# Tuning a minibinder against a YhcG N-terminal domain

The binder covers a mostly helical surface of a YhcG N-terminal domain-containing protein from Paraburkholderia, where aromatic and aliphatic side chains form a hydrophobic patch bordered by charged and polar groups. The minibinder has 86 residues and meets this surface with its first two helices and the loop after them. All structures and binding effects described here are computed, and none has been measured.

Target sequence: MTDLLPNSPDYALWLTSLKLRVEQARQRAALSVNRELIGLYWQIGHDILERQERQGWGAKVIDRLASDLKAAFPDMRSFSPRNLKYMRAFAEA

Starting binder: SEKEEFFEVFTEMRRKYGKHFNAMKERHGMLDVVDFALMIIGSLGEYGKKLKERLKNYPKMQKIMANPESYSVEELFNVIFEVIEE

Predicted complex (target, then binder):
Amino acid sequence: MTDLLPNSPDYALWLTSLKLRVEQARQRAALSVNRELIGLYWQIGHDILERQERQGWGAKVIDRLASDLKAAFPDMRSFSPRNLKYMRAFAEA
Amino acid sequence: SEKEEFFEVFTEMRRKYGKHFNAMKERHGMLDVVDFALMIIGSLGEYGKKLKERLKNYPKMQKIMANPESYSVEELFNVIFEVIEE
């Protein structure tokens, strides 16, 4: 026979603790994603810079890349040509 | 909380990428730095989108946006942190 009833004090305390743990886990996951996005933007910029300087890729590569990234990841709004140019500038350091 | 998490993200961003932002200012100008910073913030989920809008309405940020070249990367980050803290 279970001691867990909807109105028991032990259940209420446990549920409150569980909700907190779930919320904290979701917040930590979101933080990790945000850190990854900033690093990704640097890496994209670095890759563009390296290929334009080393392999002679022209200015049109940024337009092509923006189009291809938007097609692959339509929910992400970071991949405009303007933003890709900013990512390249960011990685020049 | 979301506030504390964003404070940590931006503290790390300043630490890891501060030199990149300063180099970007030197080579491309402070307007590009401000635009890129706002794009980054707006890309960080729902809280980031809200933070971007709060920044655009914050008087100190509006002063930076009106004359970006009069301000440093450090001043930009300080304003961002002020808005996060509120």

The target's patch includes Ile38, Tyr41, Trp42, Tyr86 and Phe90, with Arg35, Arg82 and Glu92 around it. Each step mutates the parent, meaning the best binder so far, and is compared with it.

## Step 1: p.His20Asn

The mutation p.His20Asn is predicted to be harmless, with no real gain either. In the binder's first helix, His20 hydrogen-bonds to the target's Trp42 and rests against Phe90 and Ala93. Asparagine keeps that packing and bonds to the Phe90 backbone instead, apparently an even trade. The parent stays.

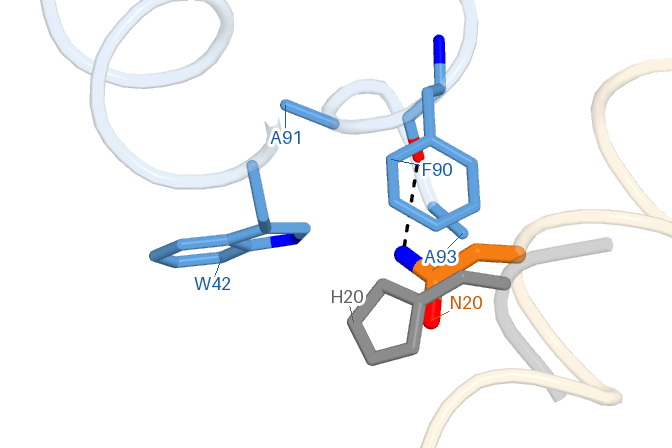
The site of p.His20Asn, with the old side chain in gray, the new one in orange, and the target's Trp42, Phe90, Ala91 and Ala93 in blue. The close-ups each come from a single predicted structure, whose polar contacts are dashed; the text follows the consensus of the predictions, so the two can differ.

## Step 2: p.Glu5Ile/p.Arg27Tyr

The pair p.Glu5Ile/p.Arg27Tyr comes out far behind in the prediction and is dropped. In the parent's first helix, Glu5 lies against the target's Gln27 and Leu31, while Arg27 forms a salt bridge and a backbone hydrogen bond with the target's Glu92. Tyrosine cannot supply that positive charge, but the mutant has no reliable modelled placement, and either change could be responsible.

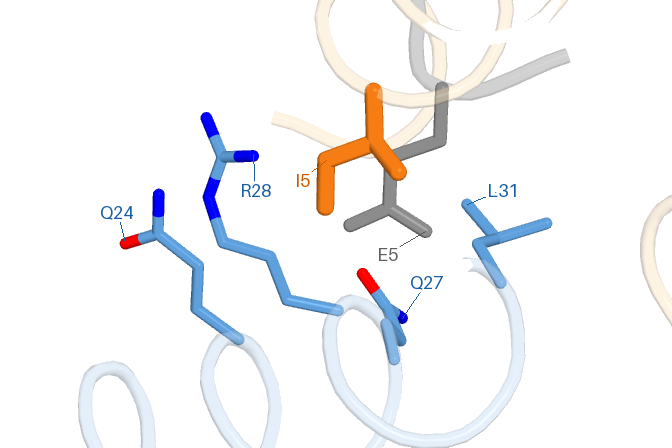
The p.Glu5Ile mutation with target residues Gln24, Gln27, Arg28 and Leu31.

## Step 3: p.Phe21Leu

For p.Phe21Leu, the predicted effect is strongly negative. The binder's Phe21, in the first helix, packs against the target's Phe90, and with leucine the complex can no longer be modelled with confidence. Leucine is hydrophobic but smaller and lacks a flat ring, so hydrophobicity alone seems insufficient here. Phe21 is retained.

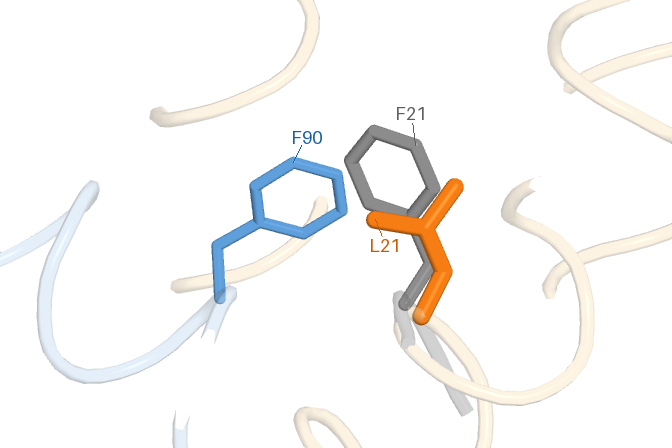
The p.Phe21Leu mutation beside the target's Phe90.

## Step 4: p.His28Tyr

The mutation p.His28Tyr is predicted to be harmful. Like histidine, tyrosine at this end of the first helix touches the target's Ala89 and hydrogen-bonds to Glu92. Its neighbors fare less well: the binder's Met24 leaves Ala89, and Arg27 loses its bond to the Glu92 backbone. Farther off, binder residues Glu5 and Phe6 meet the target's Val33. The larger ring may nudge the whole helix, and the parent is kept.

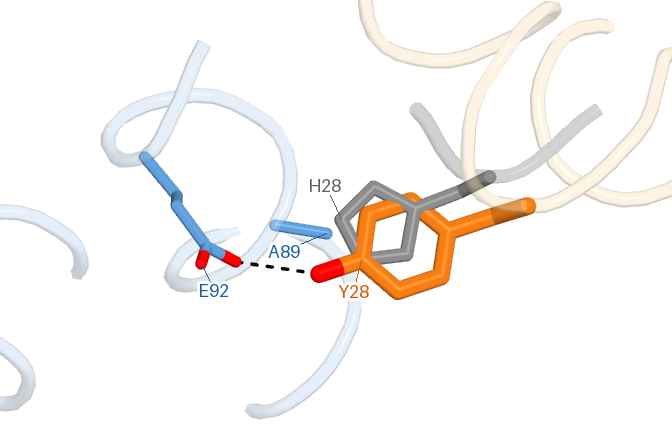
The p.His28Tyr mutation with the target's Ala89 and Glu92.

## Step 5: p.Glu2Leu

With p.Glu2Leu, the design comes out behind in the prediction and is set aside. Glu2, near the binder's N-terminus, only grazes the target's Gln27, whereas leucine packs against it, and the binder's Glu5 gains a salt bridge to the target's Arg28. However, the binder's Tyr17 loses the target's Trp42, and its Ser43 stops hydrogen-bonding to Tyr41. The gains at the edge appear to cost more valuable central contacts.

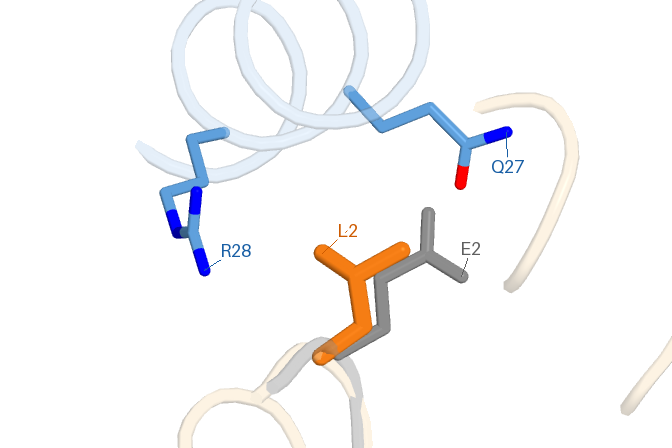
The p.Glu2Leu mutation with the target's Gln27 and Arg28, the old binder overlaid on the new pose.

## Step 6: p.Phe36Met/p.Leu44Gln

The predicted effect of p.Phe36Met/p.Leu44Gln is negative. In the binder's second helix, Phe36 reaches the target's Tyr86, Met87 and Phe90; methionine misses Met87. In the following loop, Leu44 packs against the target's Asn34, while glutamine hydrogen-bonds to its backbone. The binder's Tyr17 and His20 also lose hold of the target's Trp42. Hydrophobic packing seems to suffer, though the mutations cannot be judged separately here. Neither is kept.

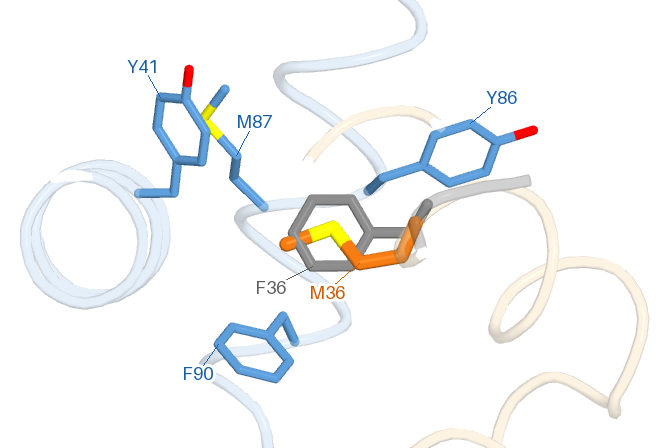
The p.Phe36Met mutation among the target's Tyr41, Tyr86, Met87 and Phe90.

## Step 7: p.His20Asn/p.Ala23Ser

Together, p.His20Asn/p.Ala23Ser are predicted to be helpful, and this design becomes the parent. The binder's Asn20 again exchanges the hydrogen bond to the target's Trp42 for one to the Phe90 backbone. One helical turn along, Ser23 touches the target's Ala93 just as alanine does. Since Asn20 alone is neutral, the gain probably comes from serine or from the combination, but no new serine contact accounts for it.

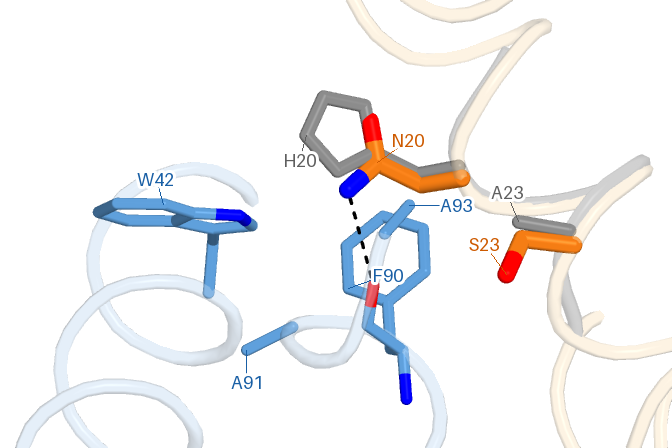
The p.His20Asn/p.Ala23Ser mutations with the target's Trp42, Phe90, Ala91 and Ala93.

## Step 8: p.Asp35Phe/p.Ser43Leu

The pair p.Asp35Phe/p.Ser43Leu is predicted to be very harmful and is discarded. In the binder's second helix, Asp35 forms a salt bridge with the target's Arg82 and a hydrogen bond with Tyr86, while Ser43 hydrogen-bonds to Tyr41. The replacements still pack against those tyrosines but can make none of the polar bonds. Leu43 also reaches the target's Ser78, which the binder's Met39 loses. Extra hydrophobic bulk looks like a poor substitute for matched polar groups, although each mutation's share is unknown.

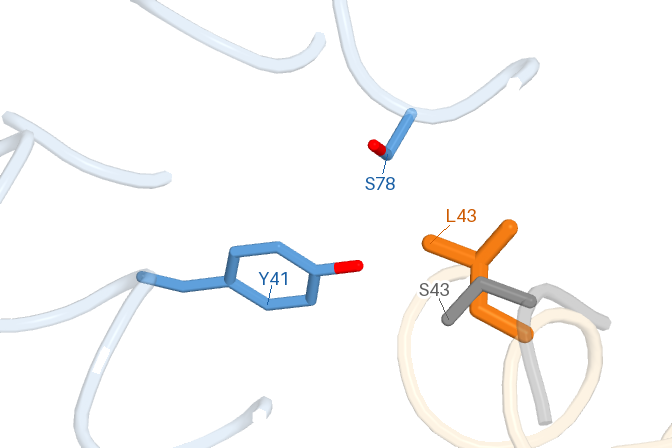
The p.Ser43Leu mutation with the target's Tyr41 and Ser78.

## Step 9: p.Glu2Asp/p.Arg27Tyr

The design carrying p.Glu2Asp/p.Arg27Tyr comes out behind in the prediction. Binder position 2, without a lasting contact in this parent, gains a hydrogen bond to the target's Ser32. Tyr27, meanwhile, gives up arginine's packing and salt bridge with the target's Glu92 and finds no stable partner. That loss is a plausible cause, but Tyr27 has appeared only alongside other mutations. The parent stands.

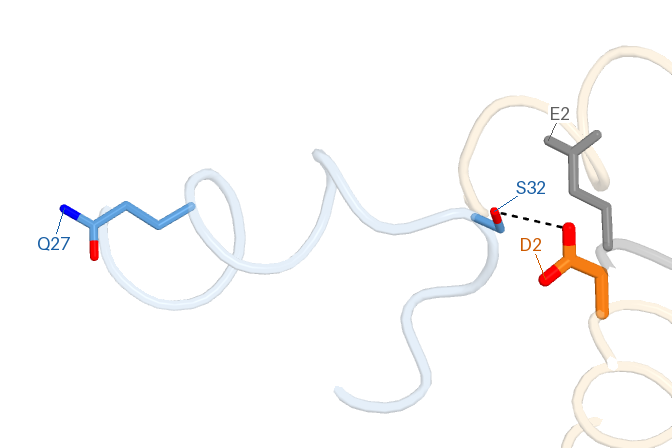
The p.Glu2Asp mutation with the target's Gln27 and Ser32.

## Step 10: p.Glu5Gln

For p.Glu5Gln, the predicted effect is positive, and the mutation is carried forward. The binder's Glu5 touches the target's Leu31; glutamine keeps this contact and adds the target's Gln27. A neutral amide of similar size may sit more comfortably against a leucine than a charged carboxylate does. The binder's Arg27 loses its salt bridge to the target's Glu92, so that bridge appears dispensable here.

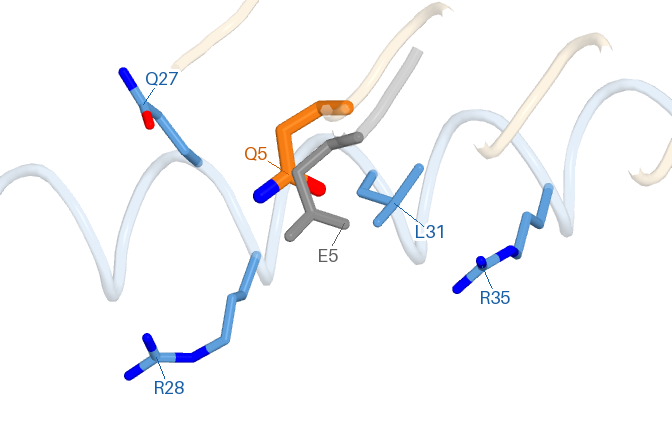
The p.Glu5Gln mutation with the target's Gln27, Arg28, Leu31 and Arg35.

## Step 11: p.Phe21Gly

The mutation p.Phe21Gly falls far behind in the prediction. Without a side chain, binder position 21 no longer reaches the target's Phe90, and the binder's Met39 comes away from the target's Tyr41 and Ser78. Glycine also tends to destabilize helices. Taken with the leucine result, this suggests that the site needs the size and shape of the phenylalanine ring, which stays.

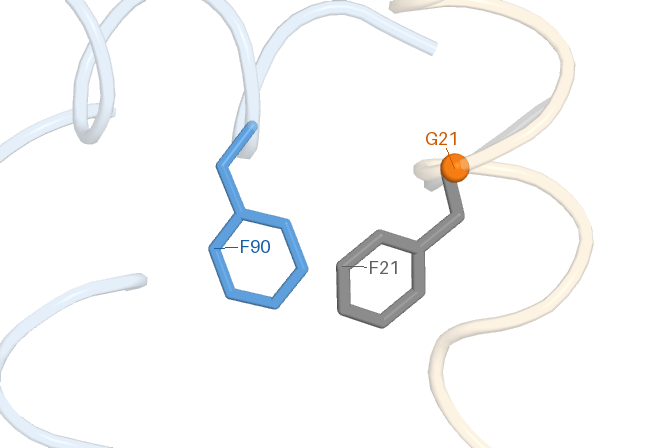
The p.Phe21Gly mutation beside the target's Phe90.

## Step 12: p.Leu44His

The mutation p.Leu44His is predicted to be harmful. The binder's loop residue Leu44 now lies against the target's Asn34 and Leu37. Histidine keeps both, adds Val33 and hydrogen-bonds to the Asn34 backbone, but the binder's Gln5 and Val9 slip off the target's Leu31. A longer list of local contacts may count for little when the first helix is reseated. Leucine remains.

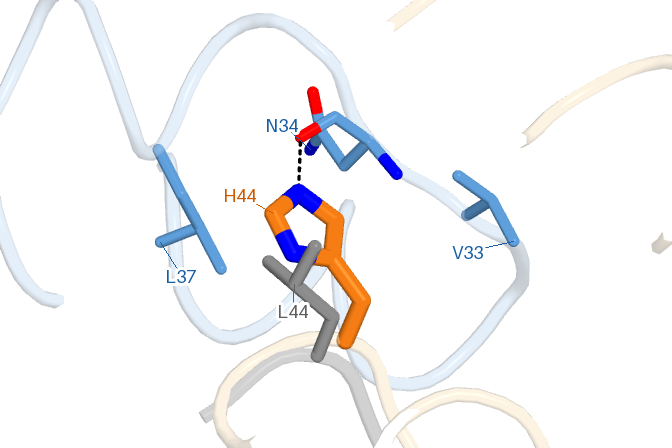
The p.Leu44His mutation with the target's Val33, Asn34 and Leu37.

## Step 13: p.Leu44Gln

On its own, p.Leu44Gln has a negative predicted effect and is not adopted. Glutamine still touches the target's Asn34 but loses Leu37, and the salt bridge between the binder's Glu8 and the target's Arg35 disappears. With histidine and glutamine both trailing leucine, this loop position seems to prefer a nonpolar side chain.

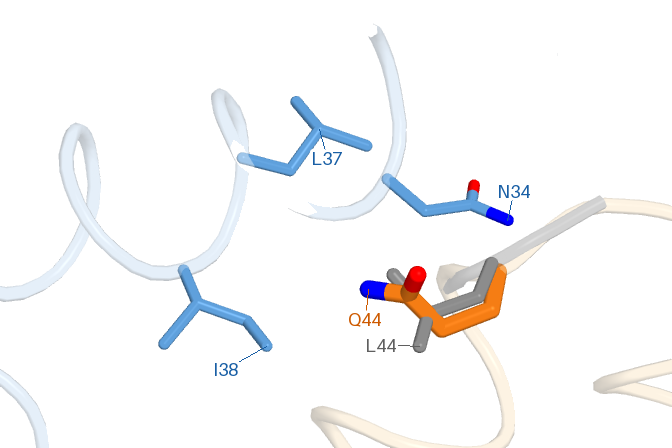
The p.Leu44Gln mutation with the target's Asn34, Leu37 and Ile38.

## Step 14: p.Phe6Tyr/p.Asn20Leu

The predicted effect of p.Phe6Tyr/p.Asn20Leu is severely negative, and no dependable arrangement of the complex emerges. In the parent's first helix, Phe6 just brushes the target's Asn34, while Asn20 hydrogen-bonds to the backbone of the target's Phe90. Leucine's side chain cannot make that bond, and tyrosine adds a hydroxyl that may be hard to accommodate. Either could matter, and both are dropped.

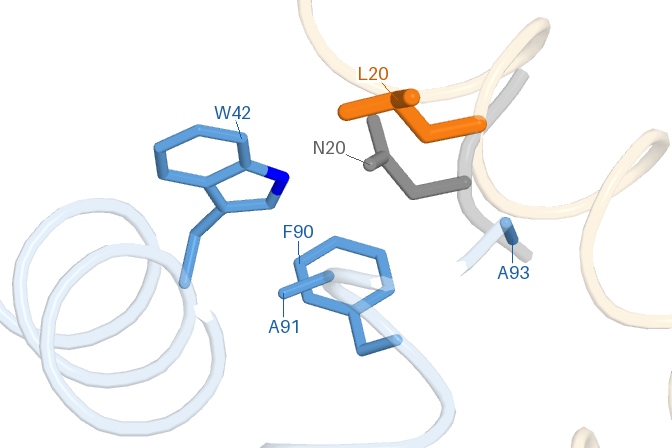
The p.Asn20Leu mutation with the target's Trp42, Phe90, Ala91 and Ala93.

## Step 15: p.Lys50Val

With p.Lys50Val, the design comes out ahead in the prediction and becomes the parent. Position 50 lies in the binder's third helix, where neither lysine nor valine makes lasting contact with the target. Even so, the binder's Gln5 gains packing against the target's Ala30 and a hydrogen bond to Asn34, and its Glu12 settles against Arg35. The effect is presumably indirect, and the contacts do not reveal how it travels.

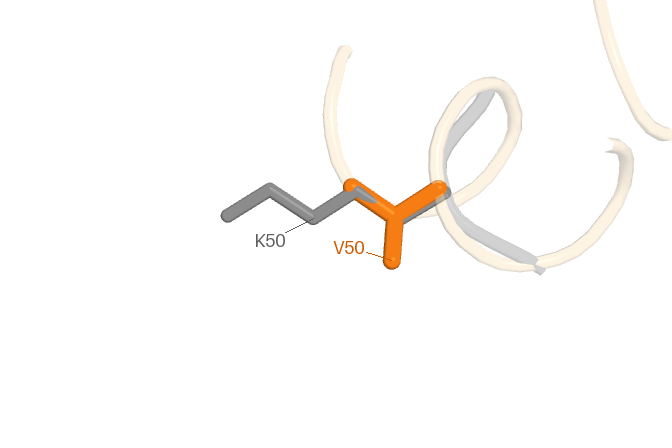
The p.Lys50Val mutation, with no target residue near enough to be drawn.

## Step 16: p.Glu2Gln

The mutation p.Glu2Gln is predicted to be harmful, so the parent is retained. Glutamine loses the faint contact between the binder's Glu2 and the target's Gln27. Nearby, the binder's Gln5 lets go of the target's Ala30 and Asn34, and its Glu8 leaves Leu31. Glutamate near a helix's N-terminus can stabilize it, which may help position these neighbors. The same acid-to-amide swap thus has opposite predicted effects at positions 2 and 5.

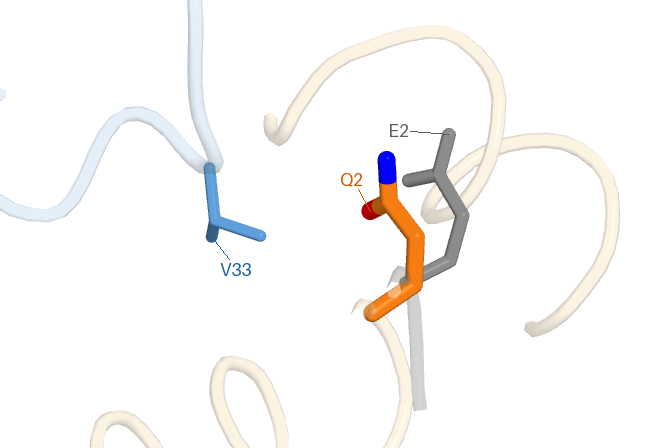
The p.Glu2Gln mutation with the target's Val33.

## Step 17: p.Met13Ile

For p.Met13Ile, the prediction puts the design far behind, and methionine stays. Both side chains pack against the target's Ile38 from the binder's first helix. With isoleucine, though, the binder's Gln5 loses the target's Ala30 and Asn34, and its Glu8 loses Leu31. A stiff, beta-branched side chain may seat the helix less well than flexible methionine. Step 16 loses the same contacts at less cost, so they do not fully explain the drop.

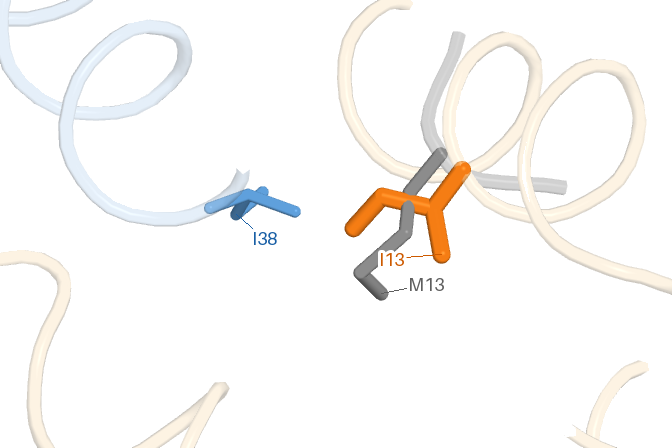
The p.Met13Ile mutation beside the target's Ile38.

## Step 18: p.Val79Thr/p.Glu85Gln

The pair p.Val79Thr/p.Glu85Gln is predicted to be harmless, leaving the design about level with the parent. Both positions lie in the binder's fifth helix and have no persistent target contact before or after. These substitutions roughly preserve shape away from the interface, which fits the lack of change. The parent is kept.

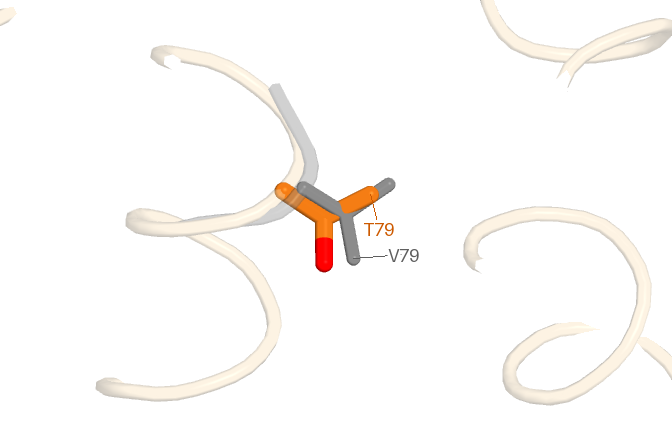
The p.Val79Thr mutation, with no target residue within drawing range.

## The resulting design

The best design is that of step 15, carrying p.Glu5Gln/p.His20Asn/p.Ala23Ser/p.Lys50Val. It comes out far ahead of the starting binder in the prediction, with a confidently modelled interface.

Final binder: SEKEQFFEVFTEMRRKYGKNFNSMKERHGMLDVVDFALMIIGSLGEYGKVLKERLKNYPKMQKIMANPESYSVEELFNVIFEVIEE

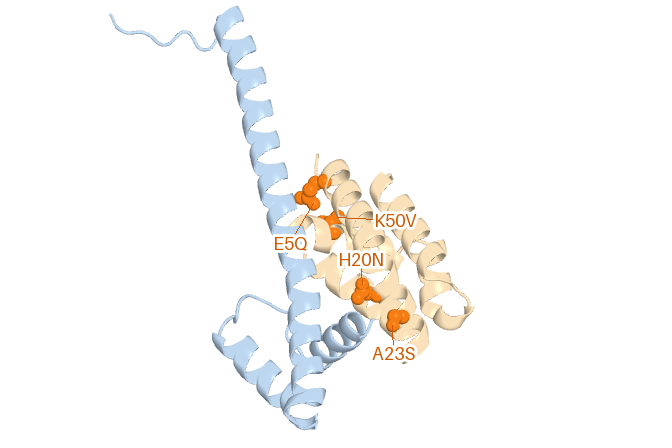
The final complex, with the target in pale blue, the binder in pale orange and the side chains that differ from the start as orange spheres.

## What this target wants

The predictions favor a closely fitted hydrophobic center: binder Phe21 against the target's Phe90, flexible Met13 against Ile38, and nonpolar Leu44 beside Leu37. The binder's Tyr17, Met24, Phe36, Met39 and Ile40 complete this cover, though none is tested alone.

Around the center, they favor polar side chains with suitable partners. Binder Gln5 meets the target's Leu31 and Asn34, Asn20 bonds to the Phe90 backbone with Ser23 beside Ala93, and His28 bonds to Glu92. The binder's acidic Glu8 and Glu12 face the target's Arg35, and its Asp35 faces Arg82, while Ser43 bonds to Tyr41. Away from the main contacts, the binder does best with Glu2 and Val50.

The predictions argue against shrinking the binder's Phe21, putting isoleucine at position 13, enlarging His28 to tyrosine, making position 44 polar, or turning positions 35 and 43 hydrophobic together. A new contact is worth pursuing only if the rest of the interface stays well seated.